Scientist: The target is a conjugal transfer protein from Enterobacteriaceae, possibly just one domain of it: MKRIIYCVMFFLSLFQSISFANTKEFDDGIKLVCNNTGGERDKVCSQYIKNLISTAIDQGKISYLCDEWSKKGHDVTKEQRCIDAKEFELYFNKK

The starting minibinder is: SLLELMARNARLMYRAARNGDASGETRRRFEETFRLVIEEYRDSGDLDPEERRYFREFVRAYRRYRRLRQ

Structure prediction before any mutation:
Amino acid sequence: MKRIIYCVMFFLSLFQSISFANTKEFDDGIKLVCNNTGGERDKVCSQYIKNLISTAIDQGKISYLCDEWSKKGHDVTKEQRCIDAKEFELYFNKK
Amino acid sequence: SLLELMARNARLMYRAARNGDASGETRRRFEETFRLVIEEYRDSGDLDPEERRYFREFVRAYRRYRRLRQ
């Protein structure tokens, strides 16, 4: 029992290390990338990147829901929102 | 170039919005960002021809998005 708990805690720790970044460090990284011309254009760049990431998060949520739908026997290959969410994932996974 | 990135990803956002998939908060933030990009670059005199082309593509994508939202 305790060994199973340790494995679960270790697994969760790996996900935390991989899946999460400090929002300050994330924001600093965006500012570094967007430090091109100074002033308002750097702010526009930063807001654009945040909005793009928010959209990707939404598509990830939709992809997850589509996977759950598929497990329940729904034919998700005909659902445009599922098709688009999958296409979005493939786009980000392409080099 | 930043404008190329903005133009290409605006098209991706248009497709997500076409299906009504963007959340209310993401949609609101995207609309604000679109306006800020247009206001910042609309009267710019320092864009080269390639940057100007990407800006026009960005504006075109934004207009398509606005029509979907009504």
């Amino acid at each position: 029992m305790k060994r199973i708990i340790y494995c679960v805690m270790f697994f969760l720790s790996l996900f935390q290390s991989i899946s999460f970044a400090n929002t300050k460090e994330f924001d600093d990284g965006i500012k570094l990338v967007c430090n091109n011309t100074g002033g308002e254009r750097d702010k526009v760049c930063s807001q654009y990147i945040k909005n793009l990431i928010s959209t990707a998060i939404d598509q990830g949520k939709i992809s997850y829901l589509c996977d759950e739908w598929s497990k329940k026997g729904h034919d998700v290959t005909k659902e445009q929102r599922c098709i688009d969410a999958k296409e979005f994932e493939l786009y980000f996974n392409k080099k | 170039s930043l404008l190329e990135l903005m133009a290409r990803n605006a098209r991706l956002m248009y497709r997500a919005a076409r299906n009504g998939d963007a959340s209310g908060e993401t949609r609101r933030r995207f609309e604000e960002t679109f306006r800020l990009v247009i206001e910042e670059y609309r009267d710019s005199g320092d864009l080269d021809p390639e940057e100007r082309r990407y800006f026009r593509e960005f504006v075109r994508a934004y207009r398509r998005y606005r029509r979907l939202r009504q």

Colleague: All structures and binding outcomes here are predictions, with no experiment behind them.

Scientist: With N9Q in the binder's first helix, is binding tightened or loosened?

Colleague: Tightened, by the look of the prediction. N9 only rests against the target's Y48. Glutamine keeps that contact, lies against the target's N51, and hydrogen bonds to both N51 and the Y48 backbone. Its extra carbon probably brings the amide within reach. This variant becomes the running best.

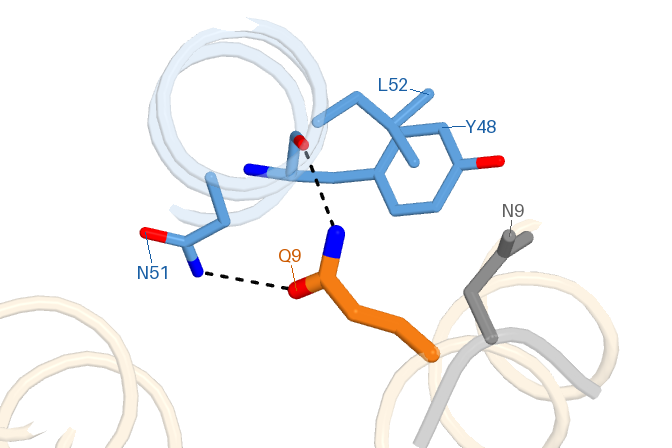
N9Q by the target's Y48, N51 and L52, with the old binder laid onto the new pose, the old side chain gray, the new orange and target residues blue. Only one of the repeated predictions is pictured each time, with dashes for its possible hydrogen bonds; the text goes by what most predictions agree on, which may be fewer bonds.

Scientist: Would L36P, in the second helix, be a step backward?

Colleague: Yes, predicted binding worsens sharply. L36 leans on the target's K43, but with proline the binder finds no reliable placement. Proline lacks a backbone amide hydrogen and likely disrupts the helix.

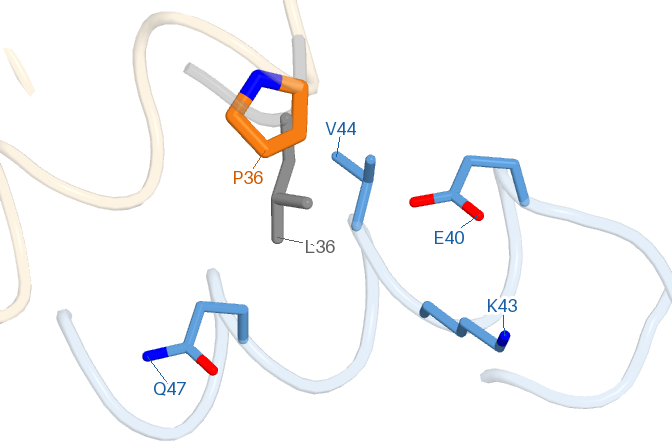
L36P with the target's E40, K43, V44 and Q47.

Scientist: Is binding lower or higher after L36N?

Colleague: Neither; it is predicted to be essentially the same. Asparagine trades the contact with the target's K43 for a hydrogen bond to its Q47. That suggests proline's trouble lies in the backbone, since leucine itself is replaceable. The running best keeps L36.

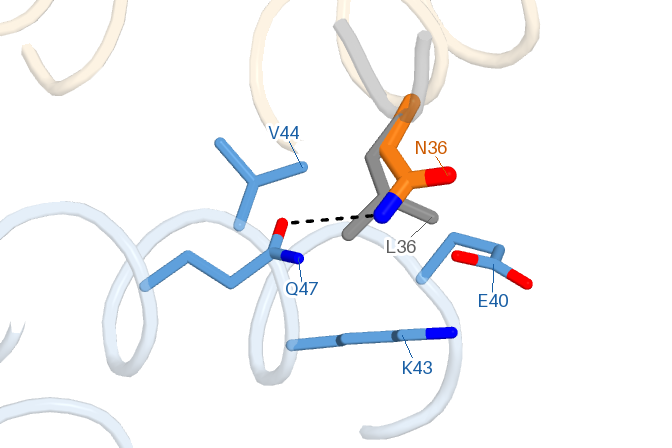
L36N with the target's E40, K43, V44 and Q47.

Scientist: Does Y41H, in the second helix, help or hurt?

Colleague: It hurts badly in the prediction. The binder's Y41 lies against the target's R41, and histidine leaves no convincing complex. Tyrosine's larger ring may be a better platform for arginine.

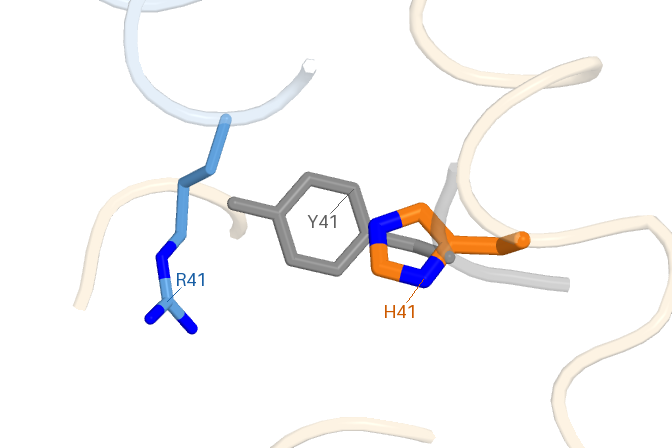
Y41H with the target's R41.

Scientist: With L2I, at the start of the first helix, is binding tightened or loosened?

Colleague: Seemingly neither, as modelled. L2 touches the target's V44 and C45, while isoleucine touches its Y48 instead, and the binder's L36 loses the target's K43. Either hydrophobic shape appears to serve, and L2 stays.

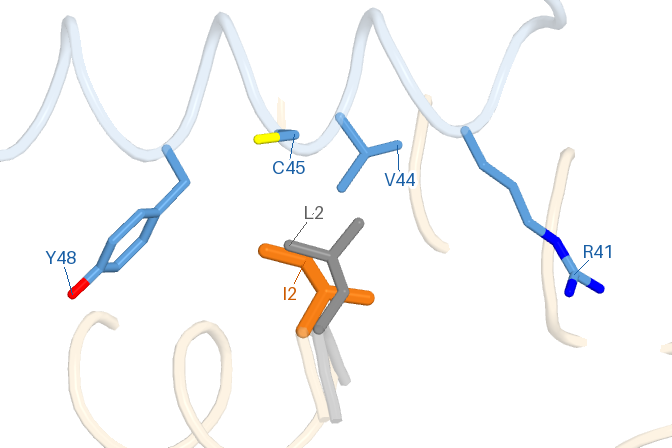
L2I with the target's R41, V44, C45 and Y48.

Scientist: Would M6T together with F30I, one in each helix, be a step backward?

Colleague: Yes, a large one in predicted binding. M6 sits against the target's V44 and Y48, and F30 grazes its N51. After the edits, the binding arrangement is uncertain. Both new residues are smaller and branch near the backbone, which helices tend to dislike, but this variant cannot separate their effects.

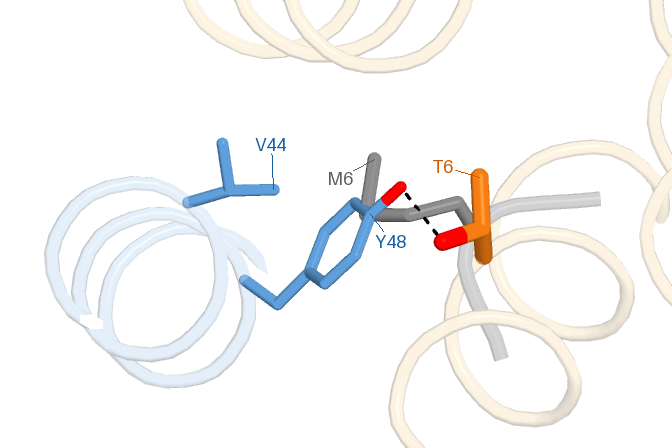
M6T with the target's V44 and Y48.

Scientist: Is binding lower or higher after E32M, in the second helix?

Colleague: Essentially the same, by prediction. E32 has no lasting contact with the target, and methionine only brushes the target's Q47, apparently too lightly to matter. The edit is not kept.

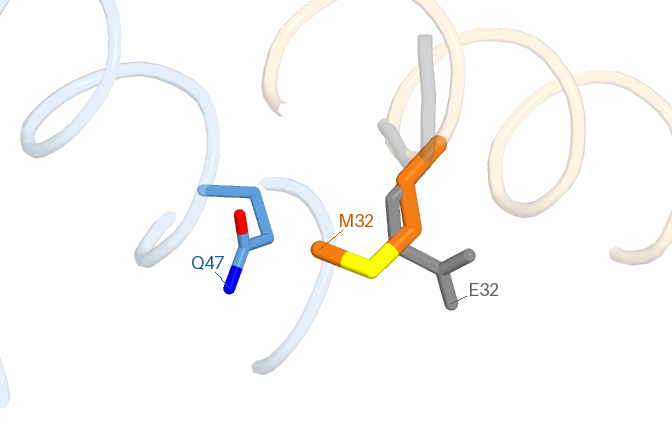
E32M with the target's Q47.

Scientist: Does F30L on its own help or hurt?

Colleague: It hurts greatly, with no dependable complex predicted. F30's faint contact with the target's N51 doesn't explain that. The ring may support the binder's own fold, which would also fit the variant containing F30I.

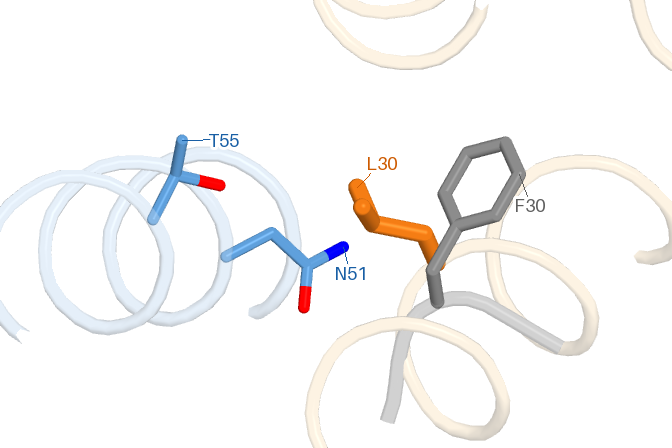
F30L with the target's N51 and T55.

Scientist: With M6L, is binding tightened or loosened?

Colleague: Tightened, going by the model. Leucine covers the target's V44 and Y48 just as methionine does. Elsewhere, the binder's L12, N19 and V37 lose their contacts with the target's T55, D84 and V44, respectively, so contacts don't account for the gain. Perhaps the less flexible leucine settles more readily on this hydrophobic patch. It joins Q9 in the running best.

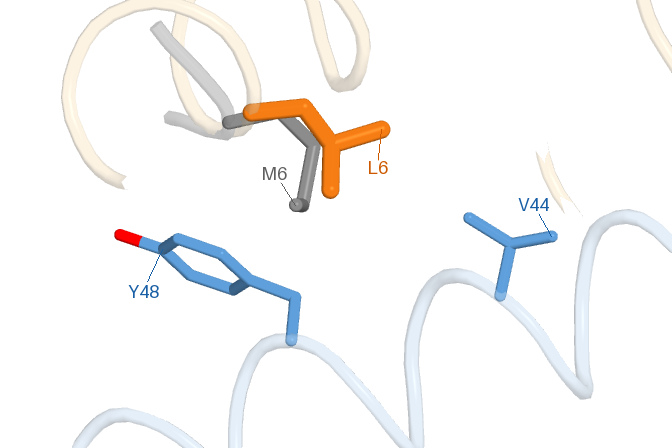
M6L with the target's V44 and Y48.

Scientist: Would L2W with R29W be a step backward?

Colleague: Yes, predicted binding falls steeply. In the running best, L2 nestles against the target's V44, C45 and Y48, and R29, in the second helix, lies along its K50 and N51. With the tryptophans, no trustworthy placement emerges. Crowding is plausible, at either site or both.

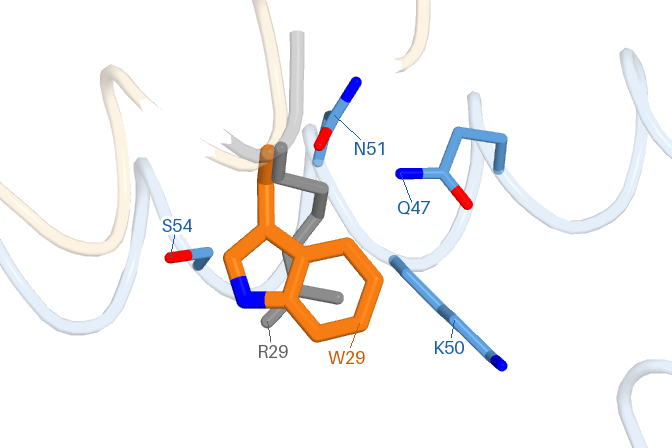
R29W with the target's Q47, K50, N51 and S54.

Scientist: Is binding lower or higher after R29Q alone?

Colleague: Lower, as computed. Glutamine keeps the target's N51 and hydrogen bonds through its backbone to the target's Q47, but loses K50. The binder's T33 also loses Q47, though its L12 and T26 gain contact with the target's T55, and T26 a backbone bond to N51. Arginine's long reach seems worth more than those gains, so R29 stays.

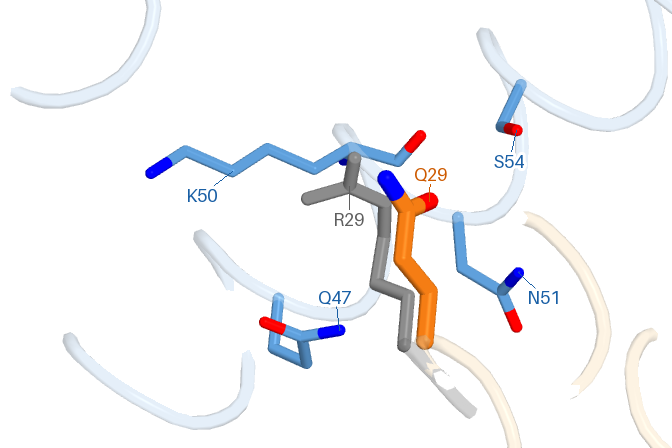
R29Q with the target's Q47, K50, N51 and S54.

Scientist: Does D21S, in the loop between the helices, help or hurt?

Colleague: It helps, the prediction says. D21 touches the target's I62 and forms a salt bridge with its R81. Serine gives up both for a hydrogen bond from its backbone to the target's Q59. A small neutral residue may let the loop sit better, and exposed salt bridges are often worth little. The running best now carries Q9, L6 and S21.

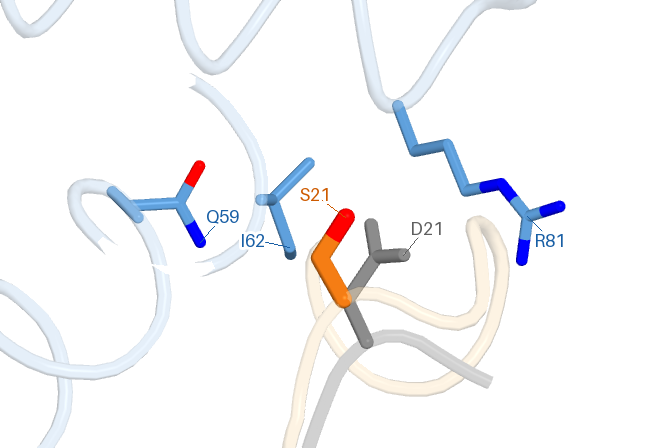
D21S with the target's Q59, I62 and R81.

Scientist: With T33G, in the second helix, is binding tightened or loosened?

Colleague: Loosened, judging by the prediction. T33 rests on the target's Q47 and hydrogen bonds to its N51, whereas glycine scarcely reaches Q47. The binder's R29 and L36 pick up contacts with Q47, and its Y41 with the target's V44, but these seem not to compensate. Glycine may also weaken the helix.

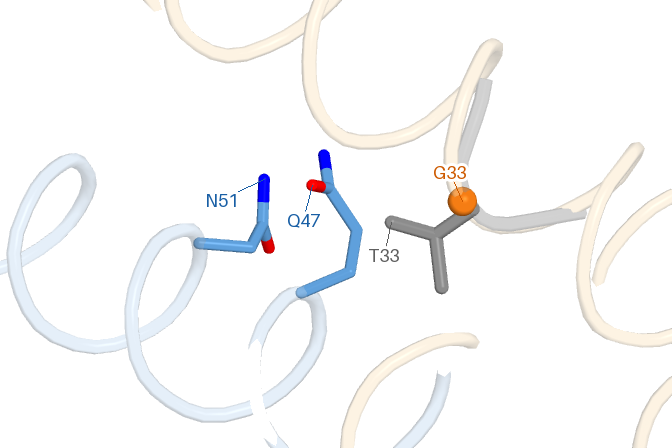
T33G with the target's Q47 and N51.

Scientist: Would R29N be a step backward?

Colleague: Yes, a long way back in modelled binding. Asparagine hydrogen bonds to the target's S54 and, through its backbone, to Q47, but no longer lies along K50 and N51. The binder's T26 loses its bond to the S54 backbone, although its F30, T33 and E40 gain contacts. With arginine ahead of glutamine, and glutamine ahead of asparagine, a long flexible chain appears to matter more here than added hydrogen bonds.

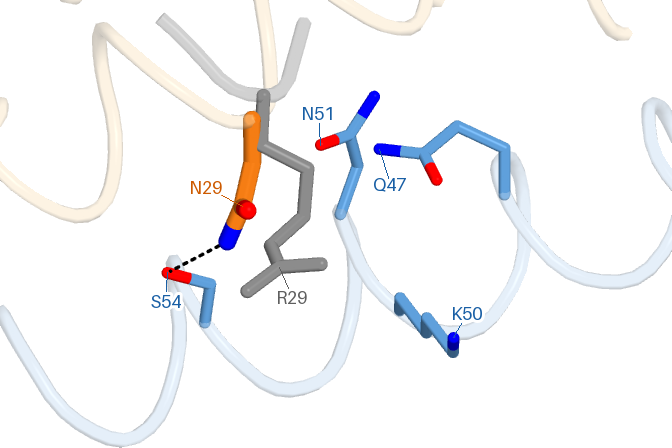
R29N with the target's Q47, K50, N51 and S54.

Scientist: Is binding lower or higher after N19R, at the end of the first helix, combined with T33G?

Colleague: Lower, by prediction. Arginine turns N19's hydrogen bond with the target's D84 into a salt bridge, while glycine again loses the bond to the target's N51. T33G sets the binder back by itself, so we learn only that N19R doesn't rescue it. Neither edit is kept.

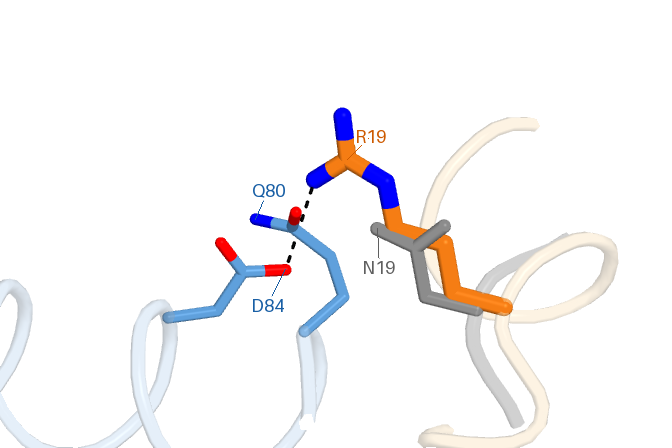
N19R with the target's Q80 and D84.

Scientist: Does R28A, in the second helix, help or hurt?

Colleague: Neither, as far as the model shows. Arginine and alanine both lack any persistent contact with the target, so there seems little to gain or lose. R28 stays.

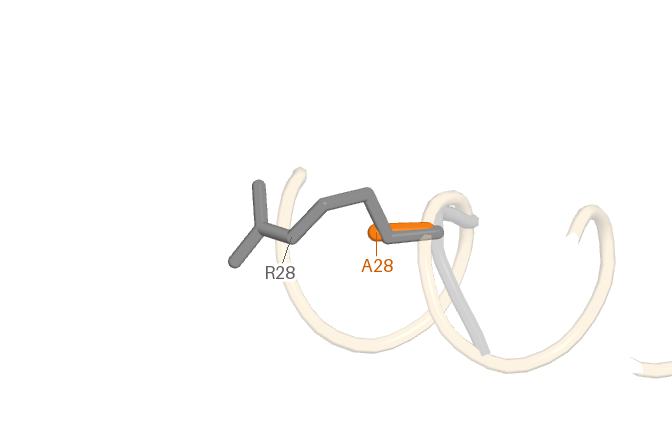
R28A, with no target residue near enough to draw.

Scientist: With the loop edits S23G and D46R, is binding tightened or loosened?

Colleague: Loosened, the prediction suggests. Glycine keeps S23's backbone bond to the target's D58 but loses the side-chain bond. Arginine abandons D46's salt bridge with the target's R41, which should repel it. The binder's S44 also loses its bond to R41, and the binder's E40 comes close to the target's E40, a like charge. Either edit could be responsible, and both are dropped.

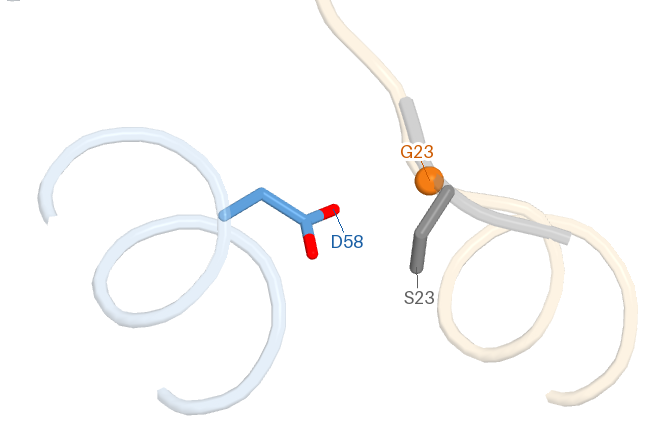
S23G with the target's D58.

Scientist: Would F34Y, in the second helix, be a step backward?

Colleague: No, in predicted binding it is more like standing still. Neither ring holds a contact with the target, and the added hydroxyl seems tolerated. The binder's L36 regains the target's K43, but the running best is unchanged.

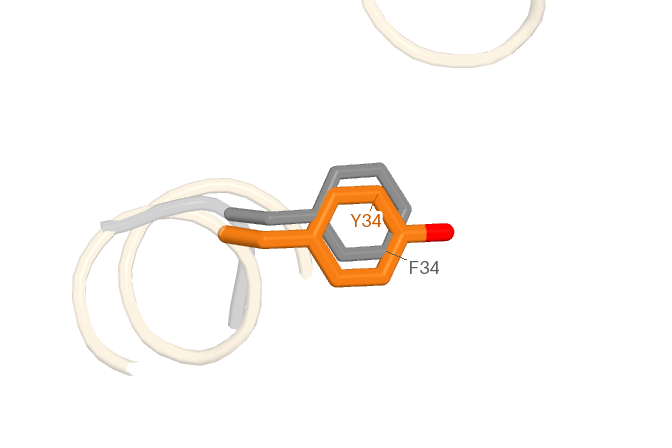
F34Y, with no target residue near enough to draw.

Scientist: Is binding lower or higher after A22V in the central loop plus E39R in the second helix?

Colleague: Higher, as predicted. A22 just skims the target's D58, and valine lightly touches its T55 as well. E39 has no stable partner, whereas arginine forms a salt bridge with the target's E40, despite lying near the target's positive K43. The charge pairing is a plausible benefit, but neither edit is tested alone. Both enter the running best.

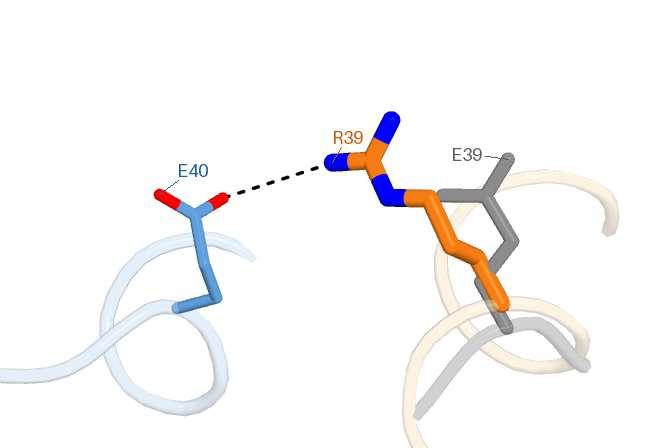
E39R with the target's E40.

Scientist: Which design is best overall?

Colleague: That one, carrying M6L, N9Q, D21S, A22V and E39R. Its predicted binding is far better than the start's, and its interface is modelled with confidence. Its sequence is: SLLELLARQARLMYRAARNGSVSGETRRRFEETFRLVIREYRDSGDLDPEERRYFREFVRAYRRYRRLRQ

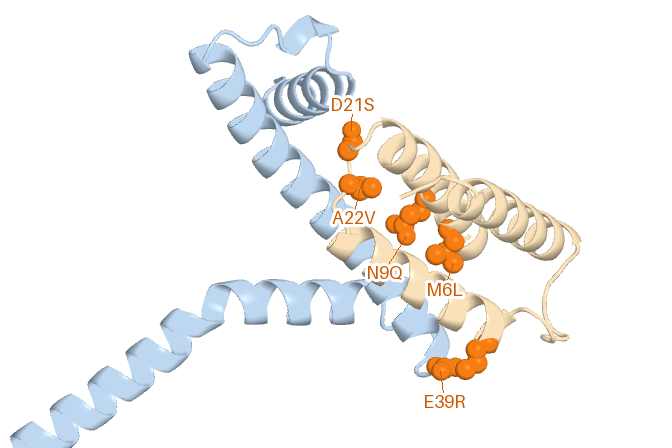
The whole final complex, with the target pale blue, the binder pale orange and side chains that differ from the start as orange spheres.

Scientist: So what does this target want from a binder?

Colleague: The predictions favor aliphatic side chains over the target's V44, C45 and Y48, supplied by the binder's L2, L5 and L6. Beside them, they favor glutamine at binder position 9, reaching the target's N51 and Y48 backbone. Along the target's Q47, K50 and N51, they prefer the binder's long R29 and its hydrogen-bonding T33.

The target's S54, D58 and Q59 are met by small polar residues, the binder's S21, S23 and T26, while the binder's N19 bonds to the target's D84. At the other end, the target's R41 takes an aromatic ring, a hydroxyl and an acid from the binder's Y41, S44 and D46. The binder's R39 pairs with the target's E40, though its benefit is seen only alongside V22.

Binder positions 28, 32, 34 and 36 tolerate some change. The predictions argue against proline at 36, glycine at 33, shorter side chains at 29, histidine at 41 and replacing F30, however little it touches the target. They also disfavor tryptophans together at 2 and 29, and glycine at 23 combined with arginine at 46.